Client: What is the target, and how does the starting design sit on it?

Consultant: The target is a type VI secretion system-associated lipoprotein from Burkholderiaceae, or possibly one domain of it. Every structure and binding outcome here is computed, not measured.

Client: These are the sequences.

Target: MKPTISCALKANGSALSRTGTALLVLISVSFTGCGWFGPPTAKLRELTIVAGTDANRASATALDLVFVYDAPTLAALPRTGPDWFQRRAELATALGPKISIRSVQLPPNQTLGPLRLSSHEKDALAVYCFVNYVAPAGQGVADLTPYKRMRITLTPDSVAYDGTR

Starting binder: MSKYSLYIKLGNNSELLVPSNTKEEYEETLRALIRNNYELIKLYMKSKGIEVSDVLESEKAIEVFKEGGLSEEQIKDFKRILQEVDEEQ

In silico complex, binder last:
Amino acid sequence: MKPTISCALKANGSALSRTGTALLVLISVSFTGCGWFGPPTAKLRELTIVAGTDANRASATALDLVFVYDAPTLAALPRTGPDWFQRRAELATALGPKISIRSVQLPPNQTLGPLRLSSHEKDALAVYCFVNYVAPAGQGVADLTPYKRMRITLTPDSVAYDGTR
Amino acid sequence: MSKYSLYIKLGNNSELLVPSNTKEEYEETLRALIRNNYELIKLYMKSKGIEVSDVLESEKAIEVFKEGGLSEEQIKDFKRILQEVDEEQ
């Protein structure tokens, strides 16, 4: 049996202010919900990736979705697809459980999806898309965090992102 | 259903292979995926006590790949191609 004694510790730990109790109660009511919600998580739930016939200059494309689970880690990620792919093993080791990676290899003239996220991936604070493109125009990093659904289209020289919020 | 495809979860990584119309395209795409992720796969298998050079003979590797979501047929393909990529290193 697990008694509820541990769950009731909140009454003991609060600051004791005789005149400030009413003010703390008002402030506490305002912040109680905030403490239980935590930081906002990414909205992404569904992803489709479409590779055109000449996608990535008619080459199969490596594409990683990187799910980030704490805020400091956001600053640690590379700024381009190729830099990410060059450093991927090192970063995955260094960051450990603070990220997870979904890796895709997509040939031209193929469609992948719709993909649904796992329950763990839905807890991510941010989701980035890194694409290992030959052309510089396709090497930018995309922040998928604000979109509920995303369609990624691979063209010969660039990547198009069509998301809905 | 009749598409050639594979999805596997290895710890913090998920590898997803696009369905292909032919077995040859599937195998080449899977090989590229494994080659691109070779170091991550190697590190994960080592954390499970498995050297990739021994993967074809490892009963523990079968359990790892089954836990990752592969069917028996997919495990055969994945083990073979992983061994071939290891030999290229």

Consultant: This 89-residue minibinder lays its first helix across a target strand, at Ser103 and Gln105, and against a target helix, at Arg88 and Ala89. Binder Asn36 and Asn37 supply hydrogen bonds, while Pro19, in the binder's second strand, rests on target Leu112.

Client: If the L43T mutant were built, would it bind better than the starting design?

Consultant: Probably not; they are predicted to be about even. Binder Leu43, in the first helix, only grazes target Thr93, and the shorter threonine keeps no steady contact. Binder Met1 picks up target Gly113. The starting design remains the parent sequence.

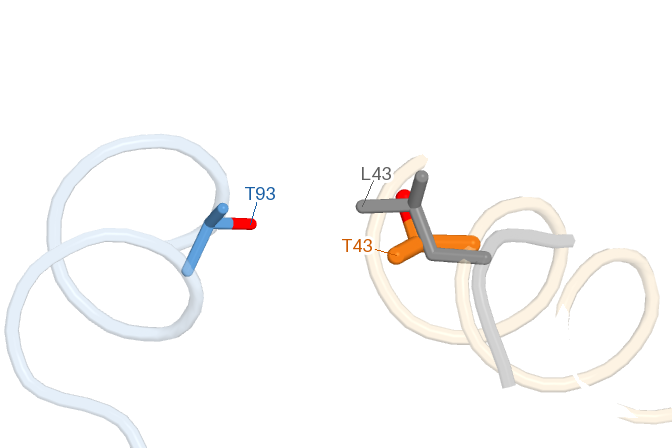
L43T beside target Thr93, with the old side chain gray, the new one orange and target residues blue. Dashes in these pictures mark polar contacts in a single prediction; a bond that most other predictions lack is treated as absent in the text.

Client: How does the P19Y mutant bind compared with the parent sequence?

Consultant: More weakly, by prediction, so proline stays. Tyrosine still rests on target Leu112, but binder Leu33 loses target Ser103. The large aromatic ring apparently offers nothing to make up for replacing compact, rigid proline.

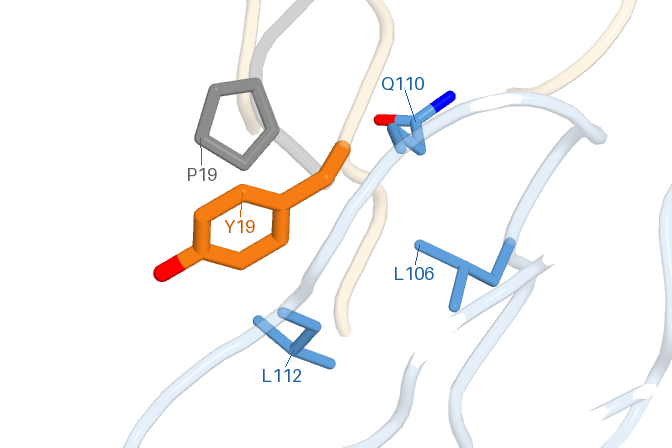
P19Y with target Leu106, Gln110 and Leu112.

Client: Should L40E go into affinity maturation?

Consultant: No; it is predicted to undermine binding severely. Binder Leu40, in the first helix, lies against target Arg88, and with glutamate no reliable binding pose emerges. A nearby arginine does not guarantee a salt bridge: this spot may need a nonpolar side chain.

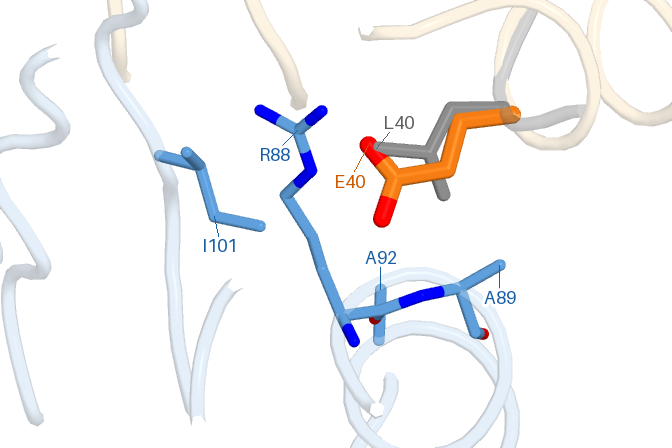
L40E, overlaid on the parent's pose, with target Arg88, Ala89, Ala92 and Ile101.

Client: Would an L40F mutant beat the parent sequence?

Consultant: Probably not; it is expected to fall far short. Leucine's contact with target Arg88 again gives way to an uncertain pose. Phenylalanine is nonpolar too, so size and shape presumably matter as well. Leu40 stays.

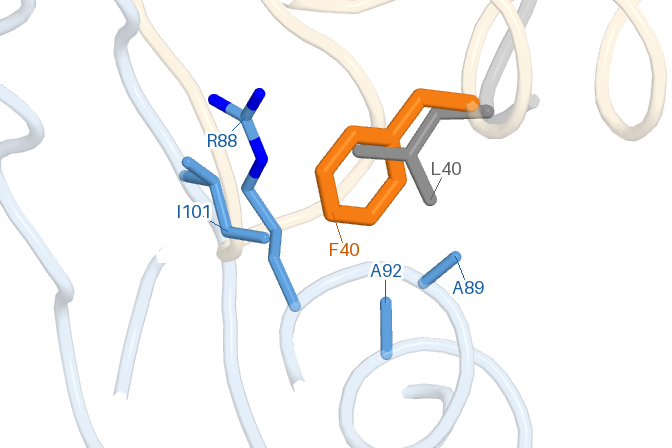
L40F, overlaid on the parent's pose, with target Arg88, Ala89, Ala92 and Ile101.

Client: Describe how the V18T mutant compares.

Consultant: It is predicted to bind more tightly and joins the parent sequence. In the binder's second strand, both valine and threonine just brush target Gln105, and binder Leu33 loses target Ser103, so the contacts don't explain the gain. Threonine keeps valine's size while adding a hydroxyl, which may suit the polar neighbor.

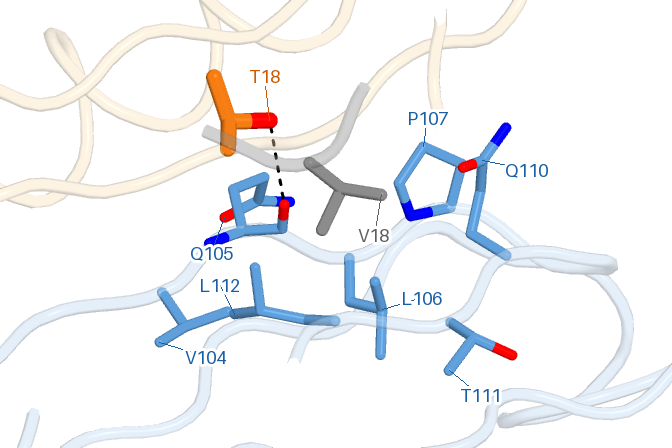
V18T with target Val104 through Pro107 and Gln110 through Leu112.

Client: Does T18I belong in the next round?

Consultant: No; modelled binding deteriorates sharply. Threonine's light touch on target Gln105 is replaced by no dependable pose at all. Valine, threonine and isoleucine all branch near the backbone, but isoleucine is the largest, suggesting that room is limited.

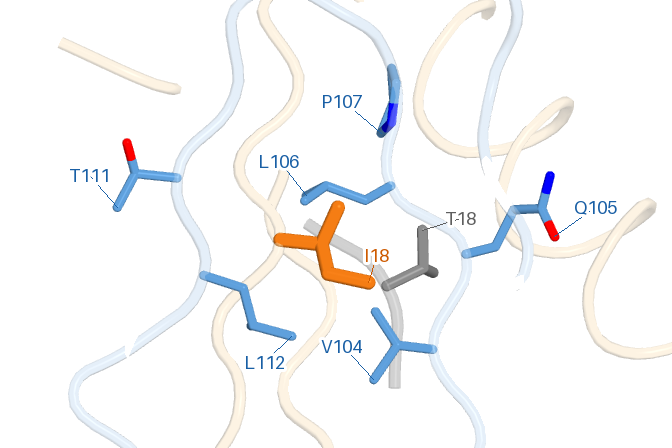
T18I, overlaid on the parent's pose, with target Val104 through Pro107, Thr111 and Leu112.

Client: Suppose S14L were made. Would it outdo the parent sequence?

Consultant: Most likely, yes, by prediction, and it is carried forward. Binder Ser14, in the second strand, hardly reaches target Ile101, whereas leucine settles against it, plausibly burying nonpolar surface. Binder Leu17 also gains target Leu112, and binder Ser20 gains a backbone hydrogen bond to target Gln110. Binder Asn21 loses its bond to that glutamine, and binder Leu40 leaves target Arg88.

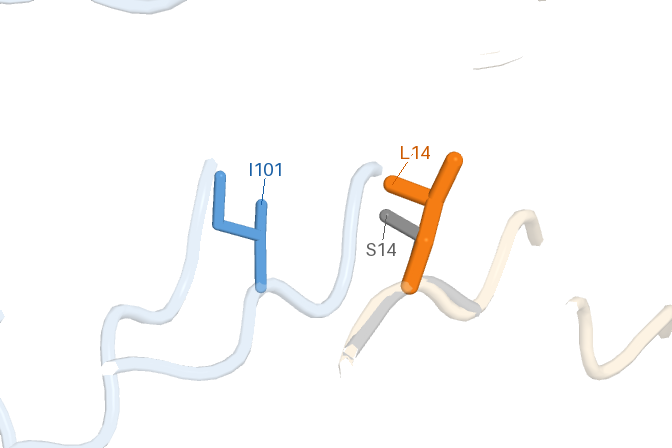
S14L beside target Ile101.

Client: How does the L16Y mutant compare?

Consultant: Its computed binding is weaker, so Leu16 stays. Tyrosine presses on target Ser103, which leucine only skims. Binder Asn21 and Leu40 recover their contacts, and binder Glu25 meets target Pro107. However, binder Leu17, Pro19 and Ser20 lose contacts with target Leu115, Pro107 and Gln110, respectively. The bulkier ring may unsettle the rest of the strand.

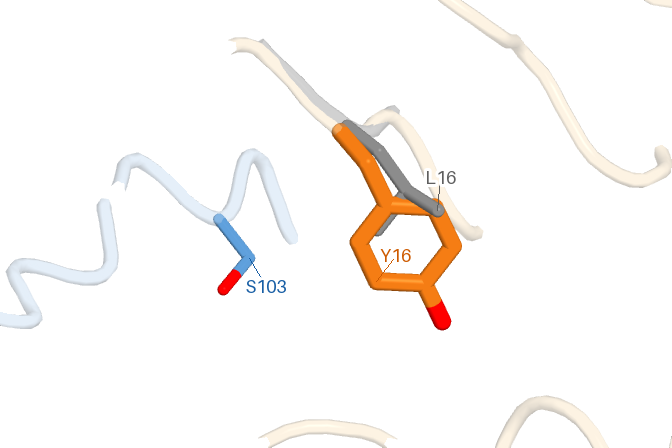
L16Y beside target Ser103.

Client: Is N37G worth including?

Consultant: No; it is expected to damage binding badly. Binder Asn37 hydrogen-bonds to target Ser103 from the first helix, and the glycine mutant has no convincing pose. Glycine removes the bonding amide and tends to loosen helices; either could be responsible.

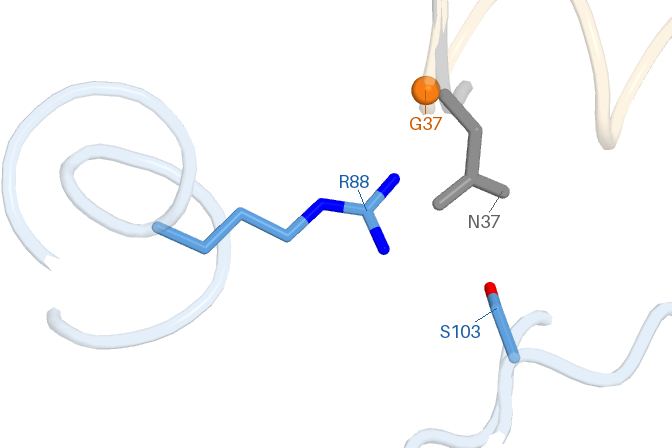
N37G, overlaid on the parent's pose, with target Arg88 and Ser103.

Client: Would P19Y beat the parent sequence now that it carries Thr18 and Leu14?

Consultant: Probably not; it is predicted to fall far behind. Binder Pro19 now nestles against target Leu106, Pro107 and Gln110. Tyrosine trades Pro107 for target Thr111, while binder Asn13 loses target Ser100 and binder Ser20 loses its bond to target Gln110. The disturbance seems to reach both ends of the strand.

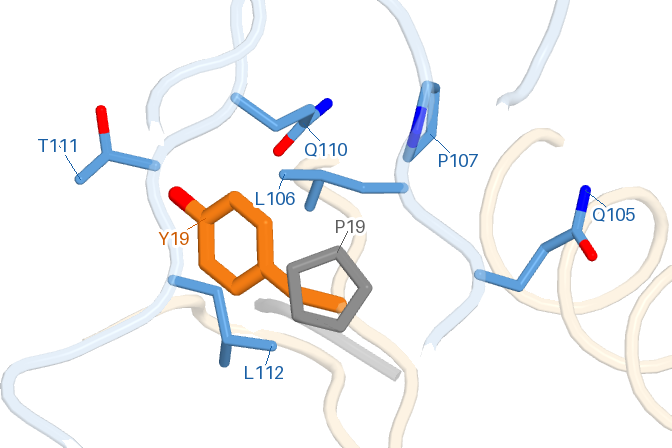
P19Y with target Gln105 through Pro107 and Gln110 through Leu112.

Client: Describe the P19L mutant's binding.

Consultant: It is modelled as much weaker. Proline's snug contacts become glancing ones around target Pro107 and Gln110, and the binder shifts. Binder Asn13 and Ser20 lose the same contacts as with tyrosine, and binder Leu33 leaves target Val104. Being nonpolar is apparently not enough here.

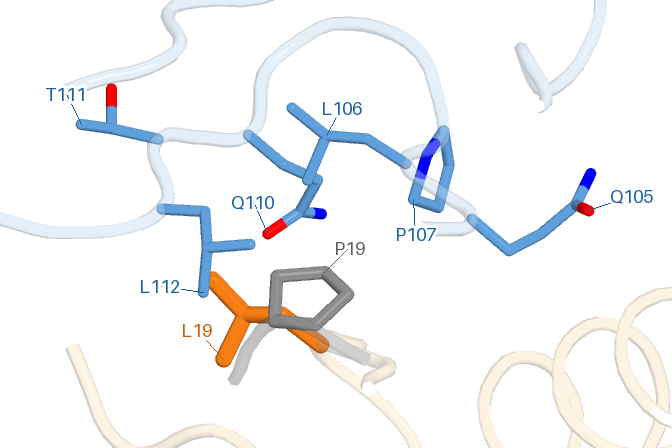
P19L with target Gln105 through Pro107 and Gln110 through Leu112.

Client: Should P19A, S20A and N21D go forward together?

Consultant: No; the combination is predicted to hurt binding greatly, leaving no trustworthy pose. In the parent sequence, Pro19 sits on target Leu106, Pro107 and Gln110, Ser20 makes a backbone hydrogen bond to Gln110, and Asn21, in the following loop, brushes Pro107 and Gln110. This mutant alone cannot show which mutation is responsible.

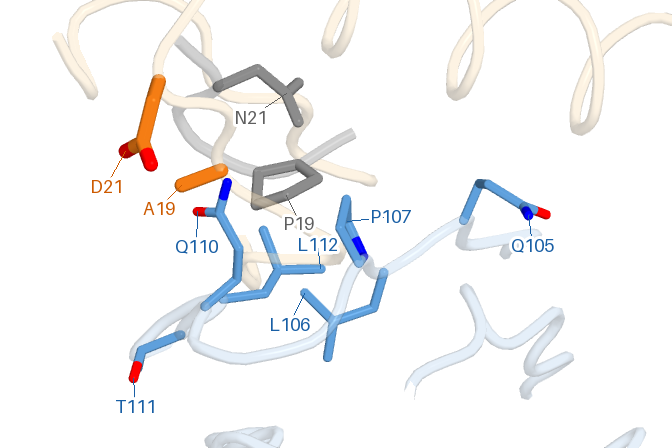
P19A and N21D, overlaid on the parent's pose, with target Gln105 through Pro107 and Gln110 through Leu112.

Client: Would a mutant with L33F, N37E and E39D come out ahead?

Consultant: Probably not; its predicted binding is far poorer and its pose unresolved. In the parent's first helix, Leu33 covers target Val104 and Gln105, Asn37 bonds to target Ser103, and Glu39 leans on target Ala89. Added bulk, a new charge or a shorter reach could each interfere, but their effects cannot be separated.

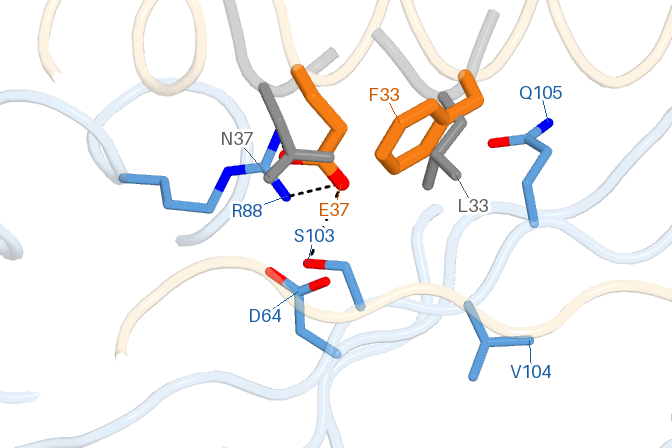
N37E and L33F with target Asp64, Arg88, Ser103, Val104 and Gln105.

Client: How does a mutant with S2P, S5F and L17I bind?

Consultant: More tightly, according to the prediction, and all three enter the parent sequence. Neither serine has a steady target contact, whereas Phe5, in the binder's first strand, lies on target Leu112, and Pro2, in a loop, grazes target Gln110. Binder Ile17 keeps leucine's contact with Leu112 and its backbone bonds to target Ser103 and Gln105, but gives up target Arg102 and Leu115.

Binder Thr18 now rests on target Gln105 and bonds to its backbone, and binder Asn21 bonds to the backbone of target Asn109. Binder Ser20 and Glu25 lose bonds to target Gln110. Covering Leu112 with nonpolar side chains may help, though no single mutation can take the credit.

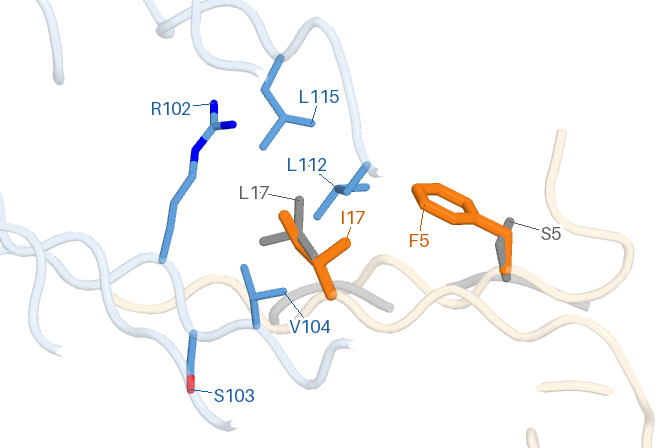
L17I and S5F with target Arg102, Ser103, Val104, Leu112 and Leu115.

Client: Should P19A be taken up on its own?

Consultant: No; it is expected to weaken binding drastically. Binder Pro19 rests on target Leu106 and Gln110, and alanine yields no credible pose. Since smaller and larger replacements both fare poorly, proline's particular shape and backbone restraint probably matter.

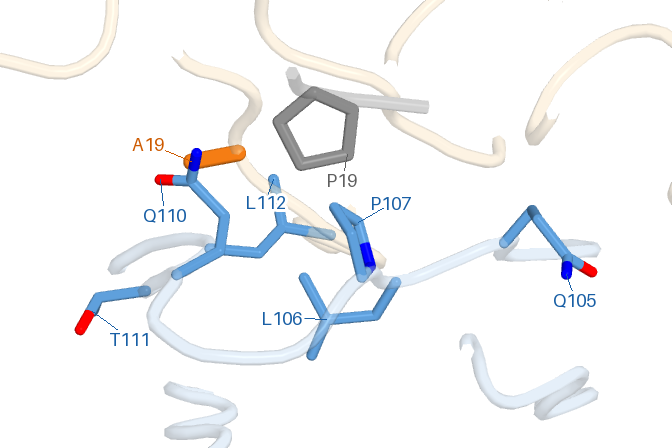
P19A, overlaid on the parent's pose, with target Gln105 through Pro107 and Gln110 through Leu112.

Client: If N13Q were built, would it beat the parent sequence?

Consultant: Probably not; the predictions put them about level, and Asn13 stays. In this binder loop, the longer glutamine touches target Pro97 instead of Ser100. The backbone hydrogen bond with target Ile101 survives, which may explain the tolerance.

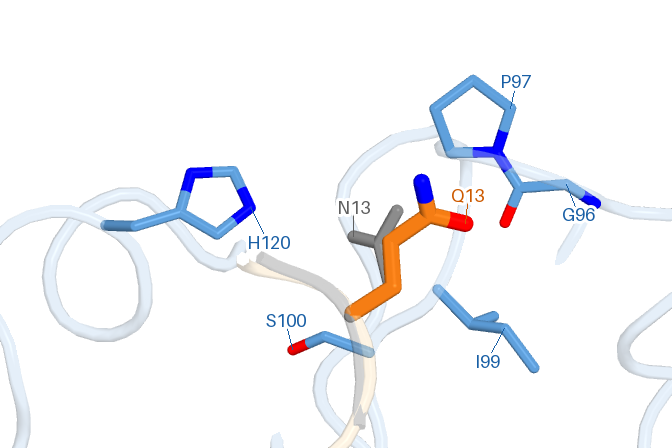
N13Q with target Gly96, Pro97, Ile99, Ser100 and His120.

Client: And how does N21D alone compare?

Consultant: Its modelled binding is about the same, so Asn21 stays. Aspartate keeps the hydrogen bond to target Gln110 but loses the one to the backbone of target Asn109, and binder Leu43 leaves target Thr93. Those contacts appear dispensable, which also points away from N21D as the cause of the earlier triple mutant's decline.

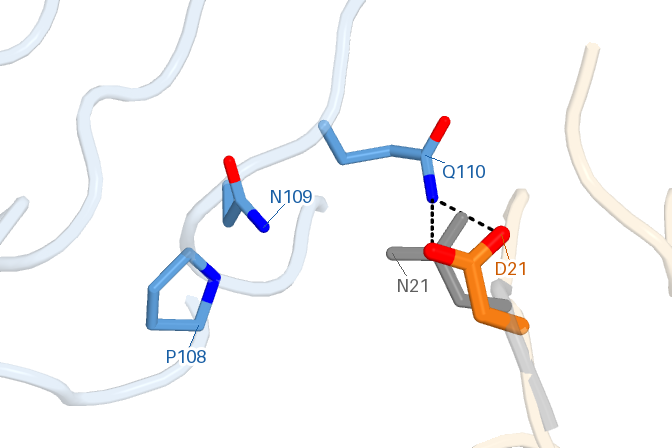
N21D with target Pro108, Asn109 and Gln110.

Client: Which design is best overall?

Consultant: The one carrying S2P, S5F, S14L, L17I and V18T. It is predicted to bind far better than the start, with a confidently modelled interface.

Final binder: MPKYFLYIKLGNNLELITPSNTKEEYEETLRALIRNNYELIKLYMKSKGIEVSDVLESEKAIEVFKEGGLSEEQIKDFKRILQEVDEEQ

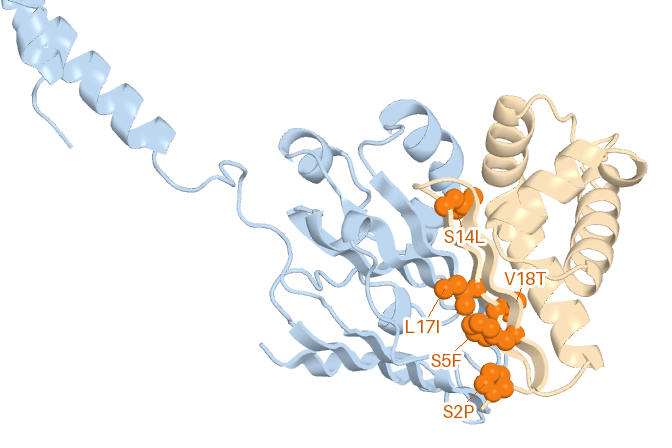
The final complex, with the target pale blue, the binder pale orange and side chains that differ from the start as orange spheres.

Client: So what does this target want from a binder?

Consultant: The predictions favor a strand paired with the target's own, with binder Asn13, Glu15 and Ile17 making backbone bonds along target Ile101, Ser103 and Gln105. Glu15 also forms a salt bridge with target Arg102, though it lies near like-charged Glu121. Along that strand, they favor leucine at binder position 14 against target Ile101, small, polar threonine at 18 beside target Gln105, and proline at 19 against target Leu106 and Gln110. Binder Phe5 and Ile17 cover target Leu112, with support only as part of a combined mutant.

On the binder's helix, they favor keeping Asn37, bonded to target Arg88 and Ser103, and Leu40, now against target Ala89 and Ala92. Binder positions 13, 21 and 43 tolerate the modest changes tried. The predictions argue against replacing Pro19, adding bulk at 16 or 18, putting glycine at 37, and placing an acidic or aromatic side chain at 40.